Interviewer: What is the target, and where does the antibody sit?

Designer: It is a Cro/C1-type helix-turn-helix DNA-binding domain protein from an unclassified Caudoviricetes virus. The binder, an antibody Fv, covers a mostly helical surface rich in charged side chains, along with the adjoining loops.

Interviewer: The target sequence is: MTLEAALEERDMKASELIRRSGVSAQTIYNITSPNKVPYKTGVKADTLAKIAEVLNAIVVIDASKPFLFDIILKEGTK

The starting antibody is: VH: QVQLVQSGAEVKKPGSSVKVSCKASGYTSTRDDNNWVRQAPGQGLEWMGEIFLNTGDTYYNEKFKAKATITADKSTSTAYMELSSLRSEDTAVYYCARETSTRESENAYWGQGTTVTVSS VL: DIQMTQSPSSLSASVGDRVTITCRASQDLDSVYNWYQQKPGKAPKLLIYYNDELASGVPSRFSGSGSGTDFTFTISSLQPEDIATYFCQQFPSTLYTFGGGTKVEIK

Backbone model:
């Protein structure tokens, strides 16, 4: 799923993700607004790891996606 | 209509404390990020801190960390800010503001402001 | 120290004029910016969020732009109801700083 969908599923605002992950506001808002950046703009692996940790998720590489990744939420706490 | 209703104006003596409330009505979202903003007379806006109503997590502007304590009651959609050890320079209008969506086209709602006057 | 300067602090323009207000940060924090309108005795109102997005119900004569350290807010054709003080707000990862404000008047 997209980052926006993952935030919705976790009942989490983008601002909360920024606070908890330490990823920059511009980076998080770019990922949630794919039409504002070049198609297939990549995201650094350490950035994805920070996002995944906060969401309790796995990130997979997917060449068909706007940012070359897809999010899979883990079951369980958080 | 979403409305943020703040508690009424307060006149306080130096050294006392005050607790300002901010209650949302017209919606039931638990995702609110409630912010507190100060405006001294004739001055600009200063961000004081925030609370996420769903988790109770708080983040403060370091300038106000010793002055303000931000809390919330999720069940009533009410946020609170307590100001301690009041001084004359704490005289200001205190606003609450909330963002209620994760979407790109977010709306911000503002309370009417609470005037706190600190005078000897 | 991170400093943010909003300019000008005040301006006077005619109805129909193009008005531009700037916010400049001393360092690029990878921030996004909001812009607010405040009329005397009223709470601020959000006009622009995430640098360039119009808030719900805001007229299209208002716009935002910028990147890095320099962000601008534009009123394409000033109207009488636009008399207000305008504030930018910077959103890095930690501290949400307001600009000093710009008082806009009609001459």
């Amino acid at each position: 799923m997209t980052l926006e969908a993952a935030l919705e599923e976790r009942d989490m605002k983008a601002s909360e993700l920024i606070r908890r992950s330490g990823v920059s506001a511009q980076t998080i808002y770019n990922i949630t607004s794919p039409n504002k950046v070049p198609y297939k703009t990549g995201v650094k692996a350490d950035t994805l790891a920070k996002i995944a940790e906060v969401l309790n998720a796995i990130v997979v590489i997917d060449a068909s996606k706007p940012f070359l990744f897809d999010i899979i939420l883990k079951e369980g706490t958080k | 209509q979403v409305q943020l209703v703040q508690s009424g104006a307060e006149v306080k003596k130096p050294g006392s404390s005050v607790k300002v409330s901010c209650k949302a009505s017209g919606y039931t979202s638990t995702r609110d990020d409630n912010n507190w903003v100060r405006q001294a007379p004739g001055q600009g806006l200063e961000w004081m801190g925030e609370i996420f109503l769903n988790t109770g997590d708080t983040y403060y502007n370091e300038k106000f960390k010793a002055k303000a304590t931000i809390t919330a009651d999720k069940s009533t959609s009410t946020a609170y800010m307590e100001l301690s050890s009041l001084r004359s320079e704490d005289t200001a209008v205190y606003y609450c503001a909330r963002e209620t969506s994760t979407r790109e086209s977010e709306n911000a709602y503002w309370g009417q402001g609470t005037t706190v006057t600190v005078s000897s | 120290d991170i400093q943010m300067t909003q300019s000008p602090s005040s301006l006077s323009a005619s109805v129909g004029d193009r008005v531009t207000i700037t916010c400049r940060a001393s360092q690029d924090l990878d921030s996004v910016y909001n812009w607010y309108q405040q009329k005397p005795g009223k709470a601020p109102k959000l006009l622009i969020y995430y640098n360039d997005e119009l808030a719900s119900g805001v007229p299209s004569r208002f716009s935002g732009s910028g990147s890095g350290t320099d962000f601008t807010f534009t009123i394409s054709s000033l109207q009488p109801e636009d008399i207000a003080t305008y504030f930018c707000q910077q959103f890095p990862s930690t501290l949400y700083t307001f600009g000093g404000g710009t008082k806009v008047e009609i001459k």

How should we read the results?

Designer: Every structure and every effect on binding here is computed, not measured. Numbering runs sequentially along each chain. Initially, the heavy chain meets the target around Lys13 and Glu16, the light chain covers Gln26, Tyr29 and Lys36, and both reach Arg19.

Interviewer: What does heavy-chain E104R/E106L do?

Designer: Predicted affinity is about level, so the starting design remains the current lead. Neither glutamate has a stable contact to lose. Leu106 makes none either, and Arg104 only grazes target Glu4. Neighbouring heavy-chain Arg103 gains a salt bridge to Glu4, without evident benefit.

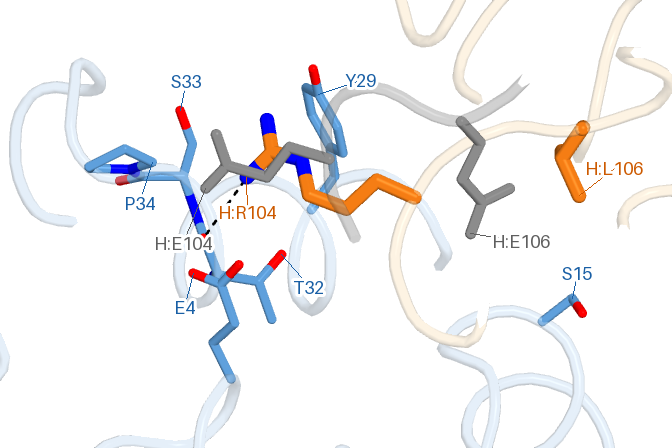
Heavy-chain E104R/E106L near target Glu4, Tyr29 and Ser33, with the old binder laid onto the new pose, old side chains gray, new ones orange and target residues blue. Throughout, dashed lines are the polar contacts of just the one model drawn; the text goes by what most predictions agree on, which may be fewer bonds.

Interviewer: What about heavy-chain T55S with light-chain Y96A?

Designer: Predicted affinity rises, and this becomes the current lead. Ser55 hydrogen-bonds to target Glu16, which threonine only brushed. Ala96 gives up tyrosine's hydrogen bond and packing with target Arg19, but light-chain Phe91 now lies against Ile18 and Arg19. Removing one ring may make room for another, though either mutation could be responsible for the gain.

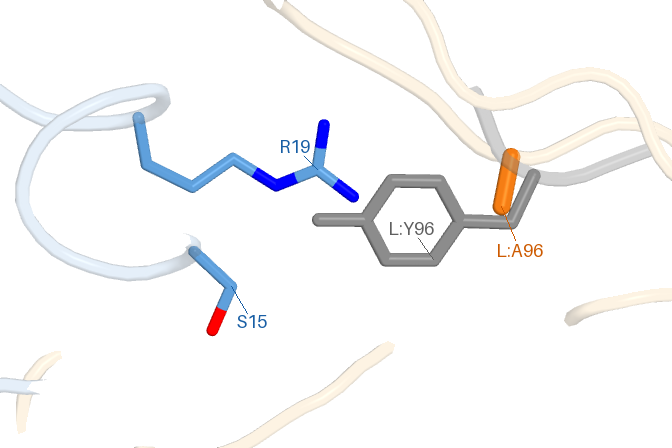
Light-chain Y96A beside target Ser15 and Arg19.

Interviewer: And heavy-chain S101G with light-chain D30G?

Designer: Both are carried forward, because predicted affinity rises. Gly101 makes a backbone hydrogen bond to target Lys13, where serine had no lasting contact. Gly30 loses aspartate's bonds to target Ser24 and Thr27, but bonds backbone to backbone with Ala25 as well as Gln26. Glycine's flexibility may help these loops settle, even as salt bridges to Lys13 disappear.

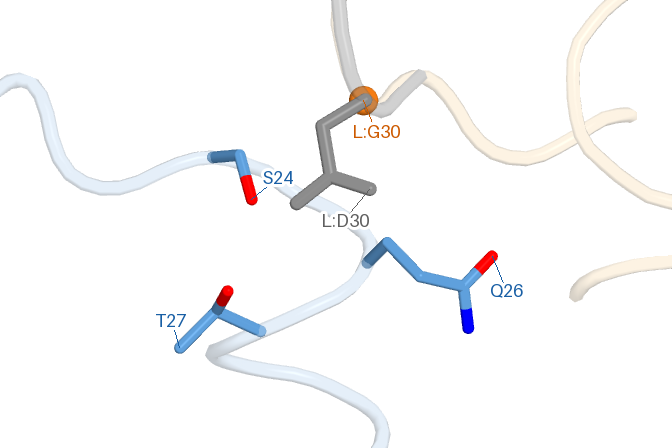
Light-chain D30G with target Ser24, Gln26 and Thr27.

Interviewer: How does heavy-chain D32N/D33Q/R103D fare?

Designer: Predicted affinity falls, so the design is dropped. Position 32 stays marginal. Gln33 keeps the hydrogen bond to target Ser15 but stops resting against Lys13, and heavy-chain Glu99 and Gly101 lose their backbone bonds to that lysine. Asp103 loses arginine's contacts with target Glu4 and Ser33, perhaps because Glu4 repels it.

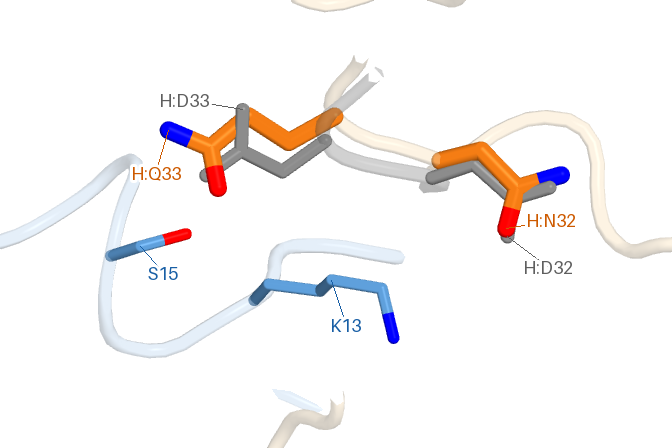
Heavy-chain D32N/D33Q near target Lys13 and Ser15.

Interviewer: What happens with heavy-chain G101S and light-chain V32T?

Designer: This pair lowers predicted affinity and is set aside. Restoring serine removes the backbone bond to target Lys13. Thr32 covers target Ala25, Gln26 and Tyr29 just as valine does, though its hydroxyl may suit that patch less well. Either could explain the fall.

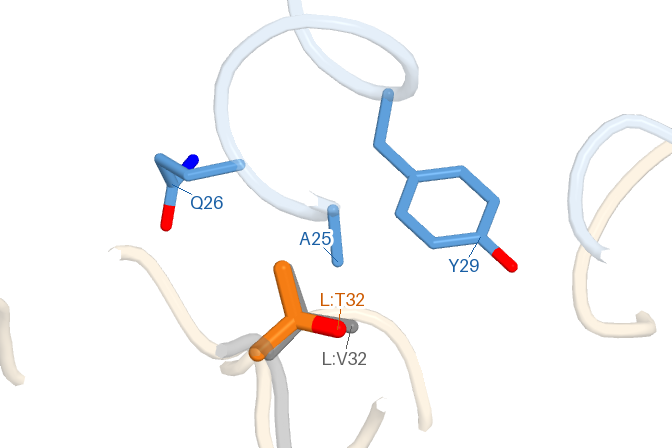
Light-chain V32T against target Ala25, Gln26 and Tyr29.

Interviewer: And heavy-chain D33S/R103P?

Designer: Predicted affinity hardly moves, and the current lead stays. Ser33 loses the bond to target Ser15 and most contact with Lys13. Pro103 trades arginine's contacts with target Glu4 and Ser33 for packing against Tyr29 and Thr32. A gain and a loss may be cancelling.

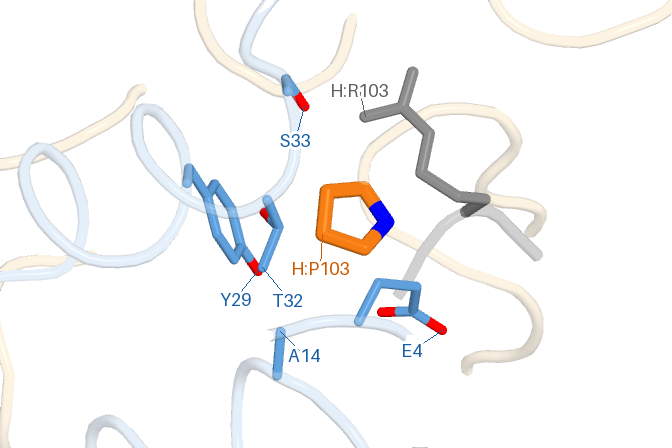
Heavy-chain R103P among target Glu4, Tyr29, Thr32 and Ser33.

Interviewer: What about heavy-chain N54S/R103P with light-chain P92D?

Designer: Predicted affinity rises, making this the current lead. Ser54 keeps asparagine's bond to the backbone of target Asp11 and adds packing there. Pro103 again leaves Glu4 and Ser33 for target Tyr29 and Thr32, a plausible seat for its nonpolar ring. Asp92 makes a backbone hydrogen bond to target Arg19, which proline only skimmed. Heavy-chain Thr102 and Glu104 also take up contact with Glu4 and Ser33, respectively. The credit belongs to the combination.

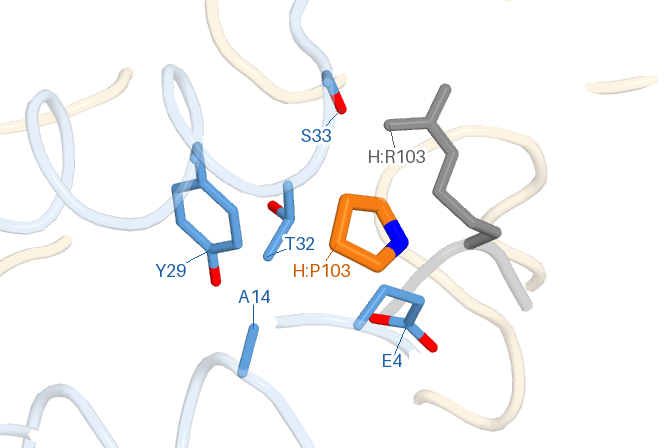
Heavy-chain R103P with target Glu4, Ala14, Tyr29, Thr32 and Ser33.

Interviewer: How about heavy-chain R31P with light-chain G30E/F91Q?

Designer: Predicted affinity falls sharply, and none is kept. Arg31 forms a salt bridge with target Glu4 and lies along Glu8, Asp11 and Met12; proline loses all of that. Gln91 scarcely reaches the target, whereas phenylalanine nestles among Ser15, Ile18, Arg19, Ala25 and Tyr29. Glu30 gains a bond to target Ser24 but loses the backbone bond to Ala25.

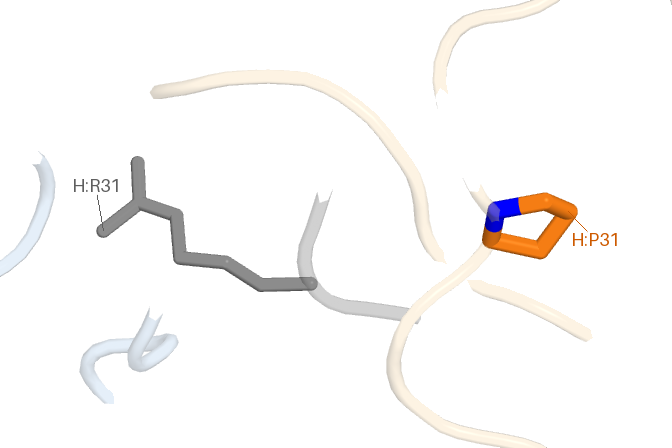
Heavy-chain R31P, with the old binder laid onto the new pose and no target residue close enough to draw.

Interviewer: What does light-chain G30D/S31G/L95R give?

Designer: Much the same predicted affinity, so the current lead stands. Aspartate regains the bond to target Ser24 in place of glycine's bond to Ala25, and position 31 remains peripheral. Arg95 loses leucine's backbone bond to target Arg19. Glycine at light-chain position 30 therefore seems dispensable, at least in this combination.

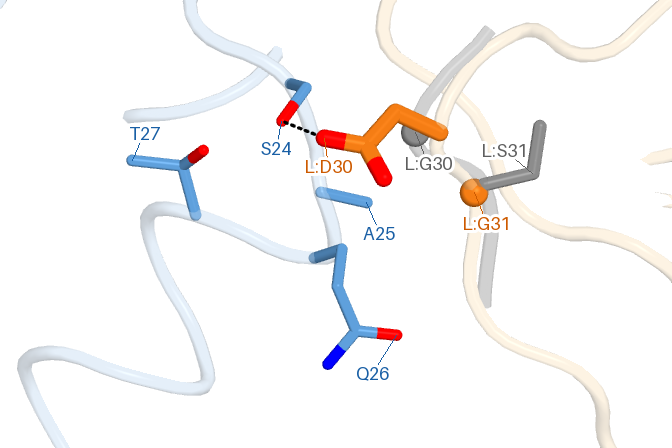
Light-chain G30D/S31G beside target Ser24, Ala25, Gln26 and Thr27.

Interviewer: And heavy-chain F52L/Y59Q?

Designer: A large fall in predicted affinity rules it out. In the current lead, Phe52 lies across target Ser15, Glu16 and Arg19, and Tyr59 also leans on Arg19. Aromatic faces suit arginine's flat, charged end, so losing both rings is a plausible cause. However, this design's placement is too uncertain to say what the new side chains touch.

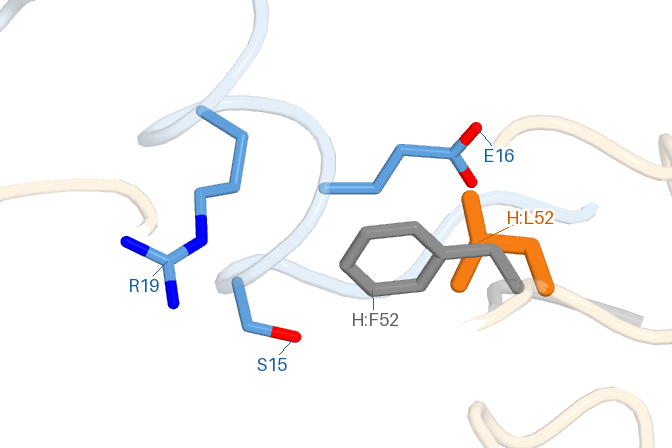
Heavy-chain F52L laid onto the earlier design's pose, near target Ser15, Glu16 and Arg19.

Interviewer: What about heavy-chain S54N/Y59T with light-chain F91V?

Designer: Predicted affinity falls steeply, and the design is discarded. Asn54 retains the contacts with target Asp11, and Thr59 still meets Arg19. Val91, though, keeps only a slight touch on target Ala25, probably being too short to fill phenylalanine's space. Heavy-chain Asp33 and Gly101 also lose their hydrogen bonds to target Ser15 and Lys13, although Asp33 gains a salt bridge to that lysine.

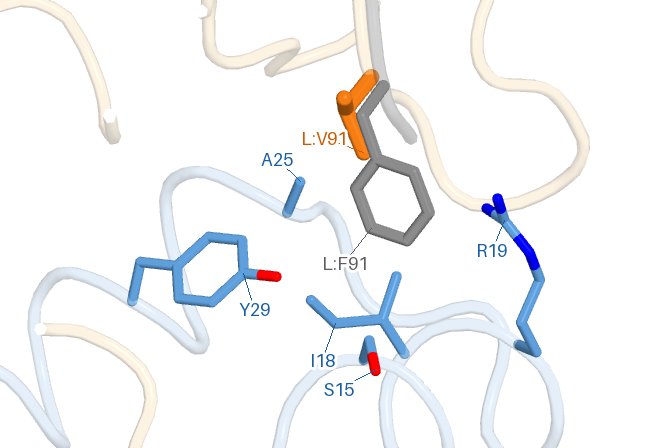
Light-chain F91V among target Ser15, Ile18, Arg19, Ala25 and Tyr29.

Interviewer: And heavy-chain S54Y/Y59F with light-chain F91L?

Designer: Predicted affinity falls, leaving the current lead in place. Tyr54 rests against target Asp11 without serine's hydrogen bond, while Phe59 preserves packing with Arg19. Leu91 merely grazes target Ala25. That suggests hydrophobicity alone cannot replace the ring, although the accompanying mutations may share the cost.

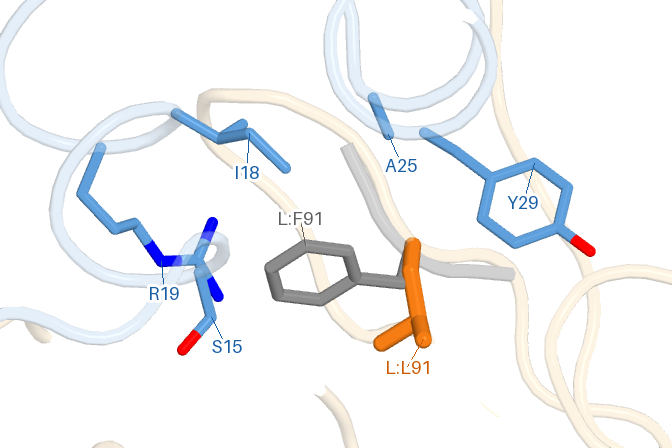
Light-chain F91L with target Ser15, Ile18, Arg19, Ala25 and Tyr29.

Interviewer: How does heavy-chain S55Q with light-chain F91Y do?

Designer: It lowers predicted affinity and is not kept. Gln55 loses the bond to target Glu16, though heavy-chain Ser54 picks one up. Tyr91 still contacts target Ile18, Arg19 and Ala25 and bonds to Ser15's backbone, but neither it nor heavy-chain Pro103 now packs against Tyr29. Accommodating the hydroxyl may disturb the fit.

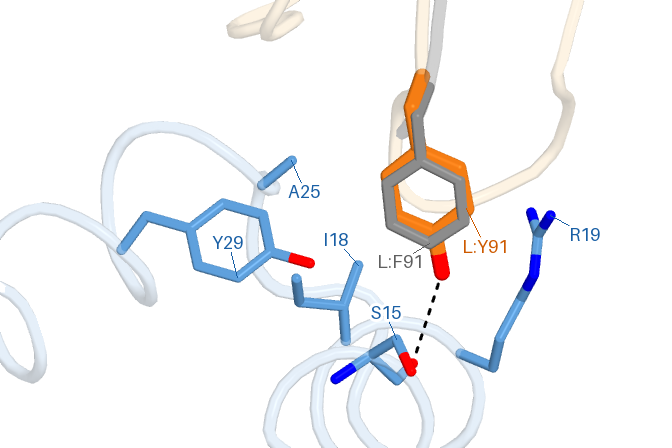
Light-chain F91Y near target Ser15, Ile18, Arg19, Ala25 and Tyr29.

Interviewer: What follows from light-chain L29I/E53M?

Designer: Predicted affinity falls a long way, so both are dropped. Position 29 has little contact either way. Met53 still lies against target Lys36 but cannot form glutamate's salt bridge. The antibody also shifts, losing heavy-chain contacts with target Lys13 and Ser15. The missing charge is a likely contributor, but Ile29 could also reshape its loop.

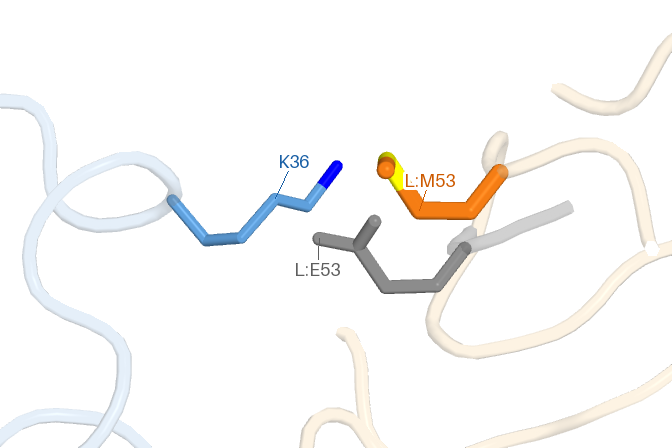
Light-chain E53M beside target Lys36.

Interviewer: And light-chain D92I/L95D?

Designer: The fall in predicted affinity is large, and the current lead holds. Both positions lose their backbone bonds to target Arg19. Ile92 just brushes target Ala25, and Asp95 has no consistent partner. Since the lost bonds involve backbone, these side chains may matter through the loop's shape.

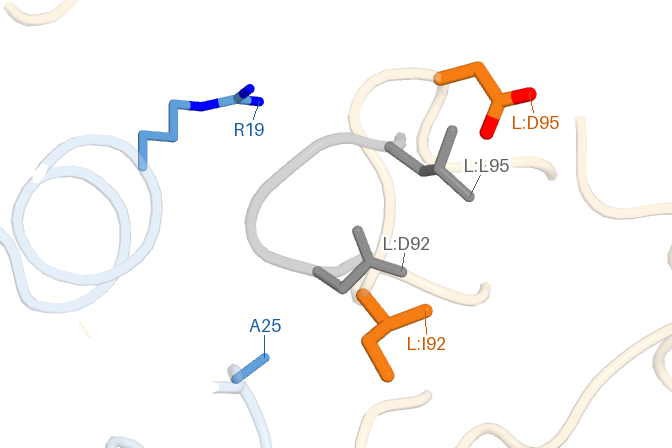
Light-chain D92I/L95D near target Arg19 and Ala25.

Interviewer: What about heavy-chain T102Y with light-chain D92M?

Designer: Predicted affinity falls heavily, and the pair is rejected. Tyr102 loses threonine's packing with target Glu4 and hardly reaches Tyr29. Met92 exchanges the backbone bond to target Arg19 for contact with Gln26. The antibody shifts, perhaps to accommodate the added bulk, gaining light-chain bonds to Gln26 while losing heavy-chain bonds to Lys13 and Ser15.

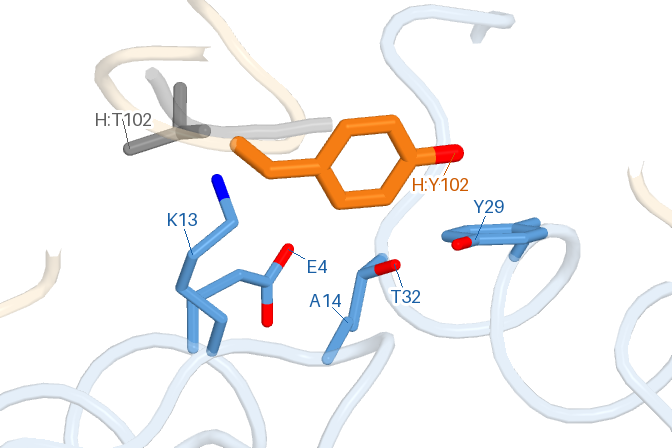
Heavy-chain T102Y among target Glu4, Lys13, Tyr29 and Thr32.

Interviewer: Which design comes out best overall?

Designer: The one carrying heavy-chain N54S/T55S/S101G/R103P and light-chain D30G/P92D/Y96A. Its predicted affinity is far above the starting antibody's, and its interface is modelled with confidence.

Its sequence is: VH: QVQLVQSGAEVKKPGSSVKVSCKASGYTSTRDDNNWVRQAPGQGLEWMGEIFLSSGDTYYNEKFKAKATITADKSTSTAYMELSSLRSEDTAVYYCARETGTPESENAYWGQGTTVTVSS VL: DIQMTQSPSSLSASVGDRVTITCRASQDLGSVYNWYQQKPGKAPKLLIYYNDELASGVPSRFSGSGSGTDFTFTISSLQPEDIATYFCQQFDSTLATFGGGTKVEIK

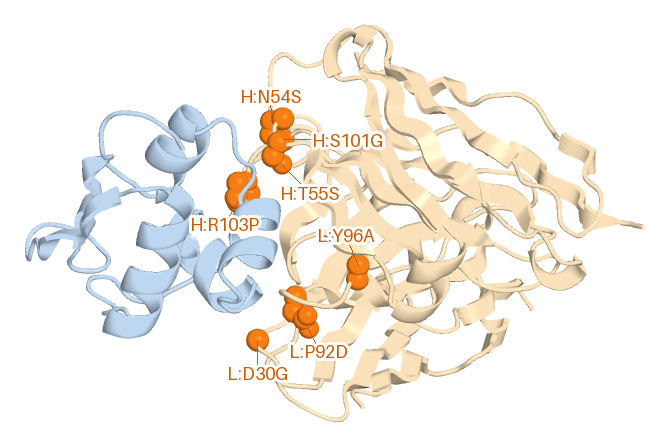
The whole final complex, with the target pale blue, the binder pale orange and side chains that differ from the start as orange spheres.

Interviewer: So what does this target want from a binder?

Designer: The mutations come in groups, so preferences at single positions are inferences. The predictions favor surrounding target Arg19 with aromatic rings at heavy-chain 52 and 59, a salt bridge from heavy-chain Glu50, and backbone bonds from the light-chain loop carrying Asp92. They favor phenylalanine at light-chain 91, reaching from target Ile18 to Tyr29, with a small residue at light-chain 96.

At the edges, they favor complementary charges: heavy-chain Arg31 by target Glu4, and light-chain Glu53 by target Lys36. Elsewhere, compact heavy-chain residues do well: serines at 54 and 55 for target Asp11 and Glu16, glycine at 101 for Lys13, threonine at 102 for Glu4, and proline at 103 for Tyr29 and Thr32. Light-chain 30 appears more tolerant.

The predictions argue against stripping the heavy-chain rings from around Arg19, replacing light-chain Phe91 even with tyrosine, neutralizing those edge charges, or putting bulky hydrophobic side chains at light-chain 92 or heavy-chain 102.